# Mutations at the interface of a minibinder against a DRTGG domain-containing protein

The starting design was a 73-residue minibinder that laid its first and third helices against a mostly helical surface of a bacterial DRTGG domain-containing protein. All structures and effects described here are model predictions, plausible but untested by experiment.

Target sequence: MKISEIKEILKGRMLCGEDRMDAVIVAGGAADLMEDVLAAAAKGCVLLTGVTTDHVIRTSKIVGVETIVIVRGKNPPKEFIEMAKSFEIPLMVTEYSLFVACGRLYMNGIRGLDGSW

Starting binder sequence: HGQFRFILRGLMRRAGKLRPSAAQRRRFRALEREFERVFAQLQAVGKSKALEARLDAILINYNELIFEVKAQQ

Predicted structure:
């Protein structure tokens, strides 16, 4: 599934990374607690989260997350967006809640890396 | 600066579920030692984008080694 398809499924608004919309993701992960982000994040995944601290971006870069989806229509701080830009990680916002966003991607074939989603 | 150590601890937990060779275990330990040295430098200076980038690179290499070990199992 391409990032452009994720954007369509989630009715997302891109905050950066519009030049990488053809990149392919291999799985999904979701976390709403900072300590769980590393457990949910993996190489080649879409990370869905309501957490907007810099820690999310750095963890994502280190593990190789392909794109980040901020849920509930939250406006991340400018510093969060600037860090995503500098690490070249596509960033979008969806109005959907975490559960609904995950469900919409799951209904379109996205799974967790270990199959337990 | 706590984010860097938090990330390393998370990666170490992932590595603990693996069965690396003796050579791979030495590479993990070498990366951990380099992390501690650079992290101490960052703490002493307070702020440094260059030192943060070095820590990022160490952690990326650590994660890549995890993938290498997983591919063998």
């Amino acid at each position: 599934m391409k990032i452009s398809e994720i954007k369509e499924i989630l009715k997302g608004r891109m905050l950066c990374g519009e030049d990488r919309m053809d990149a392919v993701i291999v799985a999904g992960g979701a976390a709403d607690l900072m300590e769980d982000v590393l457990a949910a994040a993996a190489k080649g995944c879409v990370l869905l989260t309501g957490v907007t601290t810099d820690h999310v971006i750095r963890t994502s870069k280190i593990v190789g997350v392909e794109t980040i989806v901020i849920v509930r229509g939250k406006n991340p701080p400018k510093e969060f967006i600037e860090m995503a830009k500098s690490f070249e990680i596509p960033l979008m916002v969806t109005e959907y809640s975490l559960f609904v966003a995950c469900g919409r991607l799951y209904m379109n074939g996205i799974r967790g890396l270990d199959g337990s989603w | 600066h706590g984010q860097f150590r938090f990330i390393l601890r998370g990666l170490m937990r992932r590595a603990g579920k693996l069965r690396p060779s003796a050579a791979q275990r030495r590479r993990f330990r070498a990366l951990e030692r380099e992390f501690e040295r650079v992290f101490a430098q960052l703490q002493a200076v307070g702020k440094s984008k260059a030192l943060e980038a070095r820590l990022d690179a160490i952690l990326i290499n650590y994660n890549e080694l995890i993938f290498e070990v997983k591919a063998q199992q």

Target residues are always identified as such, and all others belong to the binder. Ile7, Leu59 and Ile60 gathered around target Ile62. Nearby, Gln3, Phe4 and Ile7 lay against target Arg58, which formed salt bridges with Glu52 and Asp56. Farther along, Arg14 hydrogen-bonded to the backbone of target Leu38 and Ala41, and Phe67 rested on target Lys43.

## 1. Gln3 to Arg and Ile60 to Leu

Gln3, which touched target His55 and hydrogen-bonded to target Arg58, became Arg, while Ile60, against target Ile62, became Leu. The pair was expected to reduce affinity sharply. No reliable binding arrangement emerged. Repulsion between Arg3 and target Arg58 was a plausible cause, although neither mutation was tried alone.

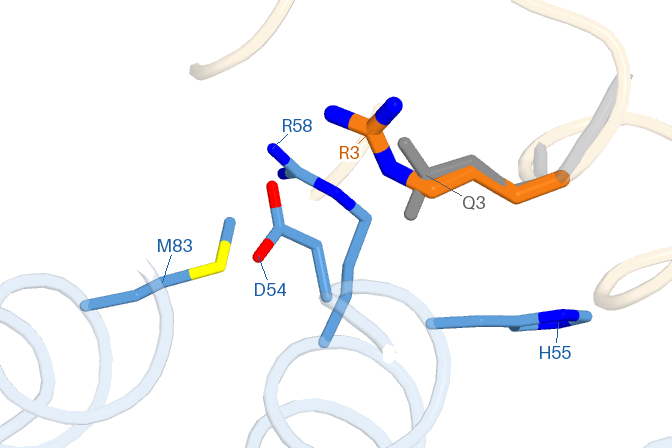
Gln3 to Arg, overlaid on the earlier pose, with the old side chain in gray, the new in orange, and target Asp54, His55, Arg58 and Met83 in blue. Each close-up shows one of several predicted models, with close polar atoms joined by dashes; the text goes by what most predictions agree on, which may be fewer bonds.

## 2. Phe6 to Leu

Leu replaced Phe6, which lay against target Glu35 from helix 1. Predicted affinity was essentially unchanged, and Phe6 was kept. Leu6 touched target His55 instead, so one modest contact may have compensated for another.

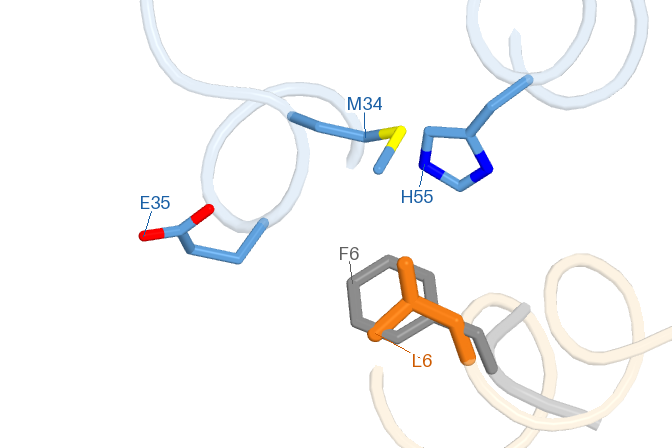
Phe6 to Leu, with target Met34, Glu35 and His55.

## 3. Phe4 to Asp

Phe4, whose side chain rested on target Arg58, was mutated to Asp. A large reduction in affinity was expected, and the binder could not be placed with confidence. Despite its complementary charge, the short aspartate probably could not replace the broad surface that an aromatic ring offers an arginine.

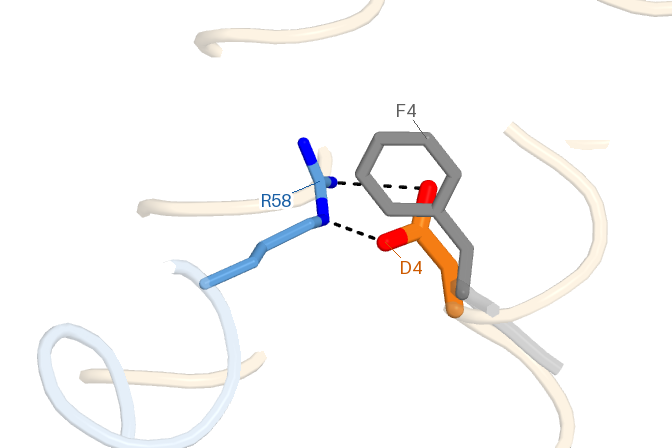
Phe4 to Asp, beside target Arg58.

## 4. Ile7 to Gly and Leu59 to Phe

This candidate changed Ile7, in contact with target Arg58, Thr59 and Ile62, to Gly, and Leu59, also against target Ile62, to Phe. Expected affinity fell steeply, with no dependable model of the complex. Glycine removes packing surface and tends to weaken helices, while phenylalanine may have crowded the site. Either could have been responsible.

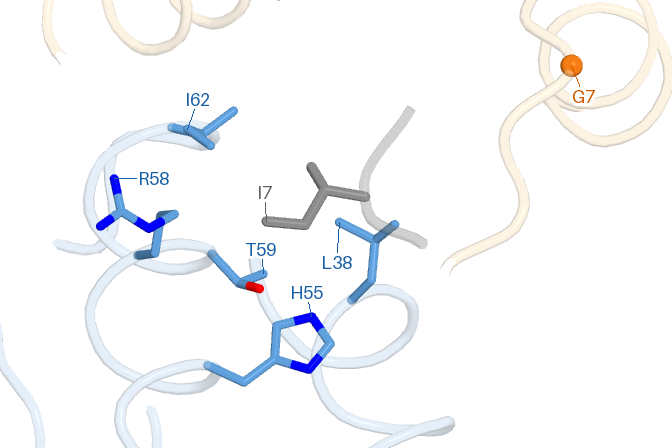
Ile7 to Gly, overlaid on the earlier pose, with target Leu38, His55, Arg58, Thr59 and Ile62.

## 5. Phe4 to Val

Val was substituted for Phe4, the aromatic neighbor of target Arg58. The mutation was expected to reduce affinity. Val4 only grazed that arginine, which also lost its packing with Gln3 and its salt bridge with Glu52, although Gln3 gained a hydrogen bond to target Asp54. The ring may therefore have helped hold the arginine among its other partners.

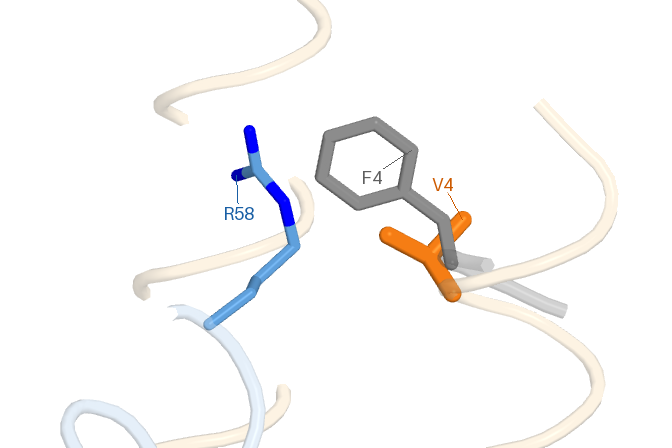
Phe4 to Val, beside target Arg58.

## 6. Phe67 to Tyr

Near the end of helix 3, Phe67, which leaned on the target's loop residue Lys43, became Tyr. This was expected to enhance affinity, and the candidate became the working design. Tyr67 preserved the packing and added a hydrogen bond to the backbone of the same lysine. The added hydroxyl likely supplied a polar anchor without sacrificing the ring's fit.

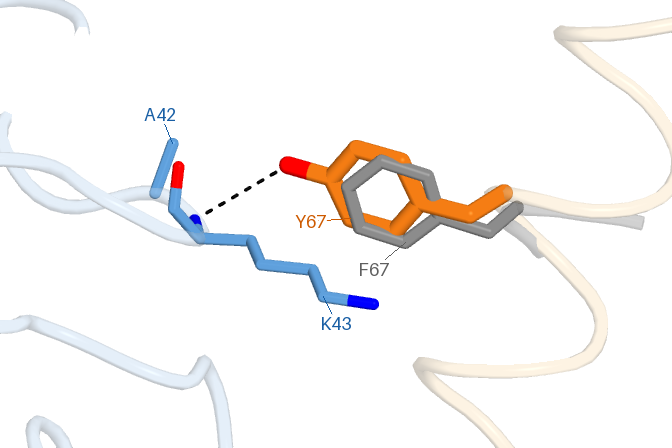
Phe67 to Tyr, with target Ala42 and Lys43.

## 7. Phe4 to Ile and Leu11 to Ala

Ile replaced Phe4 beside target Arg58, and Ala replaced Leu11, which only brushed target Leu38, Ile62 and Val63. Together they were expected to reduce affinity greatly. The model found no convincing placement for the binder. Loss of the ring probably contributed, and shortening Leu11 may have removed support at the edge of the hydrophobic patch.

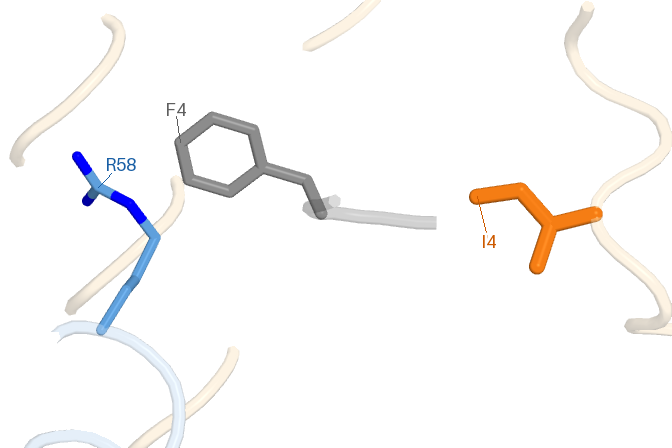
Phe4 to Ile, overlaid on the earlier pose, beside target Arg58.

## 8. Phe4 to Arg and Gly10 to Asp

In helix 1, Phe4, against target Arg58, became Arg, and Gly10, in marginal contact with target Leu38, became Asp. Predicted affinity was far below that of the working design, and the binding geometry was uncertain. Arg4 could have repelled the target arginine, while Asp10 would have put a charge beside a nonpolar side chain.

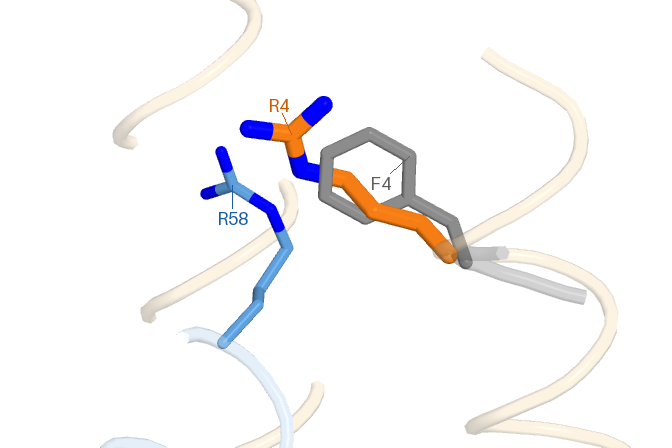
Phe4 to Arg, beside target Arg58.

## 9. Ile7 to Val and Tyr67 to Trp

Ile7, which touched target Arg58, Thr59 and Ile62, was shortened to Val, and Tyr67, hydrogen-bonded to target Lys43, was enlarged to Trp. The expected result was reduced affinity.

Val7 no longer reached target Arg58, and Trp67 made no consistent contact. Asn63 traded a hydrogen bond to the backbone of target Val63 for packing on that residue. Gln3 gained a hydrogen bond to target Asp54 and Phe6 met target Met34, but these additions apparently did not offset the losses.

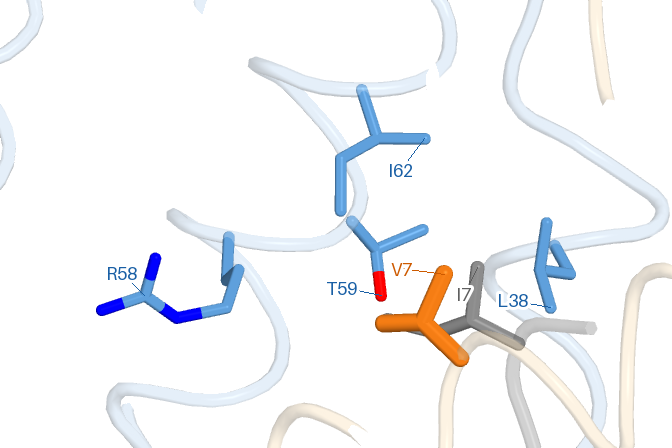
Ile7 to Val, with target Leu38, Arg58, Thr59 and Ile62.

## 10. Gln3 to Tyr and Met12 to Arg

Tyr replaced Gln3, the partner of target His55 and Arg58, and Arg replaced Met12, which had no lasting contact with the target. Enhanced affinity was expected, and both mutations joined Tyr67 in the working design.

Tyr3 still lay against target His55 and Arg58, but its hydrogen bonding shifted from the arginine to the side chain and backbone of target Thr59. Phe6 gained packing on target Leu38, as did Asn63 on target Val63. Because Arg12 stayed off the interface, the tyrosine's ring and hydroxyl offered the likelier explanation, though their effect was not isolated.

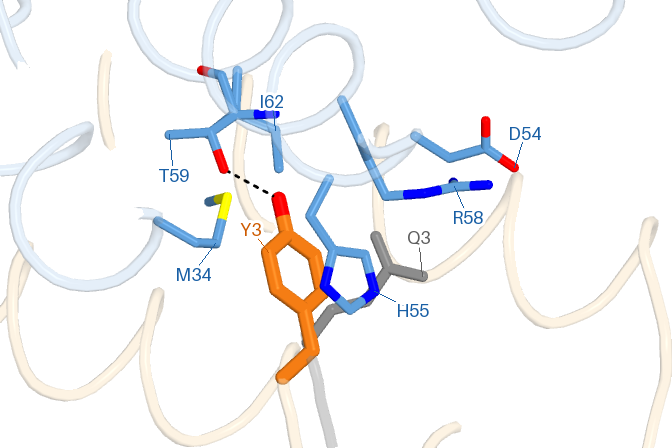
Gln3 to Tyr, with target residues including His55, Arg58 and Thr59.

## 11. Ile60 to Tyr

Ile60 in helix 3, now touching target Lys61 and Ile62, was changed to Tyr. The substitution was expected to reduce affinity. Tyr60 retained contact with target Ile62 but lost target Lys61, suggesting that the compact, branched side chain fitted this surface better than a long, flat one.

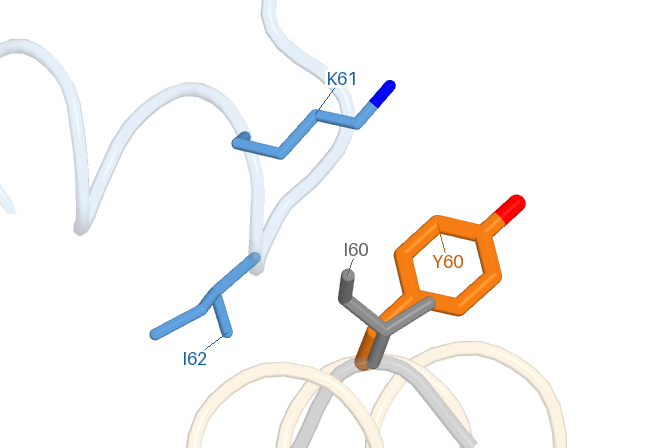
Ile60 to Tyr, with target Lys61 and Ile62.

## 12. Phe4 to Ile and Tyr67 to Leu

Phe4, against target Arg58, became Ile. Tyr67, which hydrogen-bonded to target Lys43 and also touched target Trp117, became Leu. A reduction in affinity was predicted.

Ile4 made only glancing contact with target Arg58 and Ile62, and Leu67 rested on target Lys43 without the hydrogen bond. Tyr3 lost its bond to the backbone of target Thr59, while Phe6 and Ile66 parted from target Leu38 and Trp117, respectively. Hydrophobicity alone seemed insufficient to replace this pair of aromatic residues.

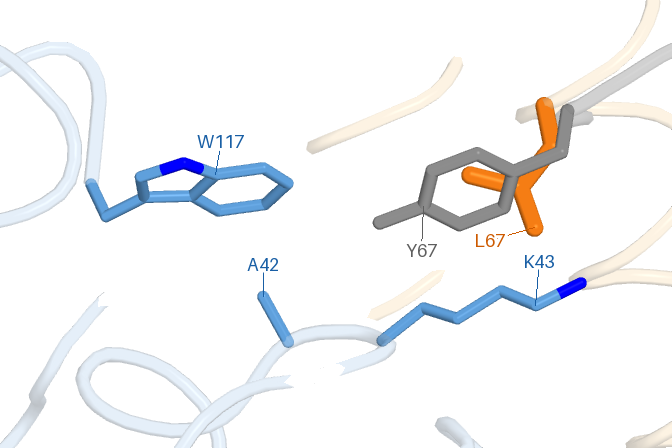
Tyr67 to Leu, with target Ala42, Lys43 and Trp117.

## 13. Ile7 to Arg and Asp56 to Pro

Arg took the place of Ile7, then against target Thr59 and Ile62, and Pro took that of Asp56, which packed and paired its charge with target Arg58. These mutations were expected to reduce affinity severely. No credible complex was obtained. Arg7 would have brought charge into a largely nonpolar site, and Pro56 would have removed a salt bridge and possibly distorted helix 3.

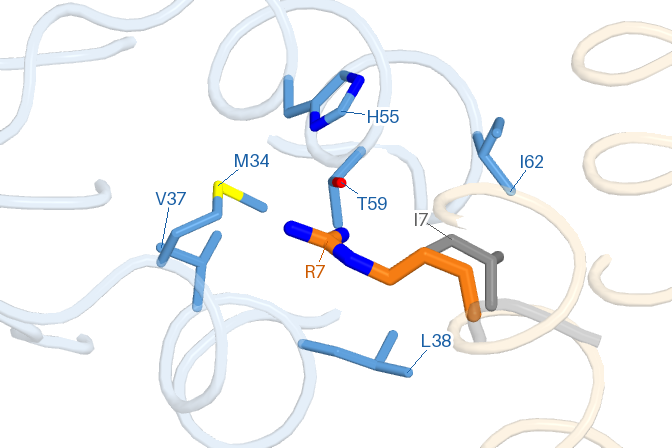
Ile7 to Arg, overlaid on the earlier pose, with target residues including Leu38, Thr59 and Ile62.

## 14. Gly10 to Trp and Asn63 to Met

Gly10, scarcely touching target Leu38, became Trp, and Asn63, which lay on target Val63 and hydrogen-bonded to its backbone, became Met. Relative to the working design, expected affinity was reduced.

Trp10 settled on target Leu38, and Met63 on target Ile62. Tyr3, Phe6 and Ile7 picked up target Met34, while Phe4, Phe6 and Ile7 lost target Arg58, Leu38 and Thr59, respectively. The pattern suggested that the bulky tryptophan had displaced helix 1, although the mutations were not separated.

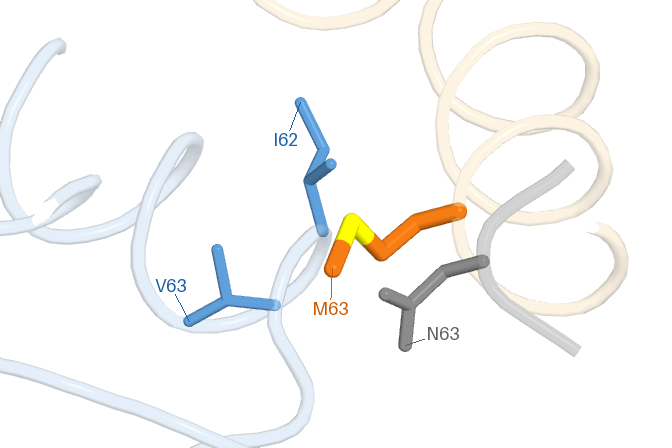
Asn63 to Met, with target Ile62 and Val63.

## 15. Tyr3 to His and Phe4 to Glu

His replaced Tyr3, which engaged target His55, Arg58 and Thr59, and Glu replaced Phe4 on target Arg58. The combination was expected to reduce affinity.

His3 hydrogen-bonded to target His55 and Thr59, and Glu4 lay along target Arg58 and formed a salt bridge with it. However, that arginine lost its bridge to Glu52 and its packing with Asp56, and Asn63 lost its packing on target Val63. The new charge pair may simply have displaced an existing one, at the cost of aromatic surface.

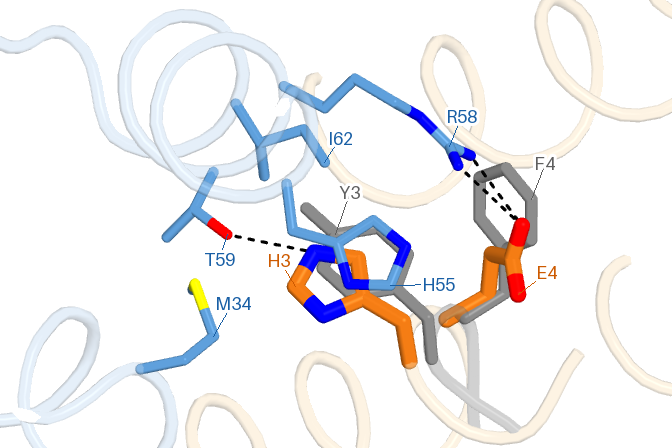
Tyr3 to His and Phe4 to Glu, with target residues including His55, Arg58 and Thr59.

## 16. Asn63 to Met and Glu64 to Asp

Asn63, the hydrogen-bonding partner of target Val63, became Met, and Glu64, which had no persistent target contact, became Asp. This candidate was expected to enhance affinity, and both mutations were carried forward.

Met63 gave up the hydrogen bond but spanned target Ile62 and Val63, and Asp64 formed a salt bridge with target Lys43. Arg14 gained packing and a backbone hydrogen bond at target Ala39. Ile7 exchanged target Thr59 for Arg58, while Tyr3 lost its contacts with that arginine and the threonine's backbone. Broader nonpolar coverage and the new charge pair plausibly outweighed the losses, but neither mutation could be credited alone.

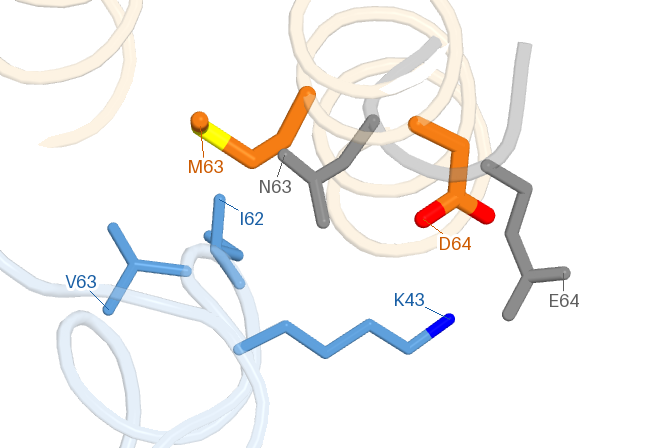
Asn63 to Met and Glu64 to Asp, with target Lys43, Ile62 and Val63.

## The final design

Candidate 16 was the best design overall, carrying Tyr3, Arg12, Met63, Asp64 and Tyr67. Its interface was modelled with confidence, and its predicted affinity was far above that of the starting design.

Final binder sequence: HGYFRFILRGLRRRAGKLRPSAAQRRRFRALEREFERVFAQLQAVGKSKALEARLDAILINYMDLIYEVKAQQ

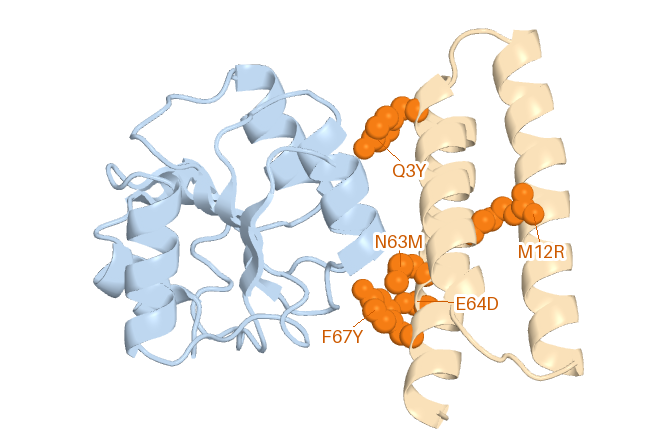
The whole final complex, with the target in pale blue, the binder in pale orange, and side chains that differ from the start as orange spheres.

## What the predictions favored

The predictions favored a nonpolar cluster around target Ile62 and Val63, supplied by Ile7, Leu59, Ile60 and Met63. Target Arg58 was best accommodated by an aromatic ring at position 4 together with acidic residues at 52 and 56. Tyrosines at 3 and 67 combined packing with hydrogen bonds, the former to target Thr59 and the latter to the backbone of target Ala41, Lys43 and Val63. Arg14, which was never varied, donated hydrogen bonds to the backbone of target Leu38, Ala39 and Ala41, and a short acidic side chain at 64 paired with target Lys43. Position 6 accepted either Phe or Leu.

The clearest changes to avoid were replacing Phe4 with a small side chain and placing Tyr at 60, each of which reduced predicted affinity on its own. Evidence from paired mutations, and thus less certain, also argued against arginine at 3, 4 or 7, smaller residues at 7 or 11, bulk or charge at 10, proline at 56, and Leu or Trp at 67.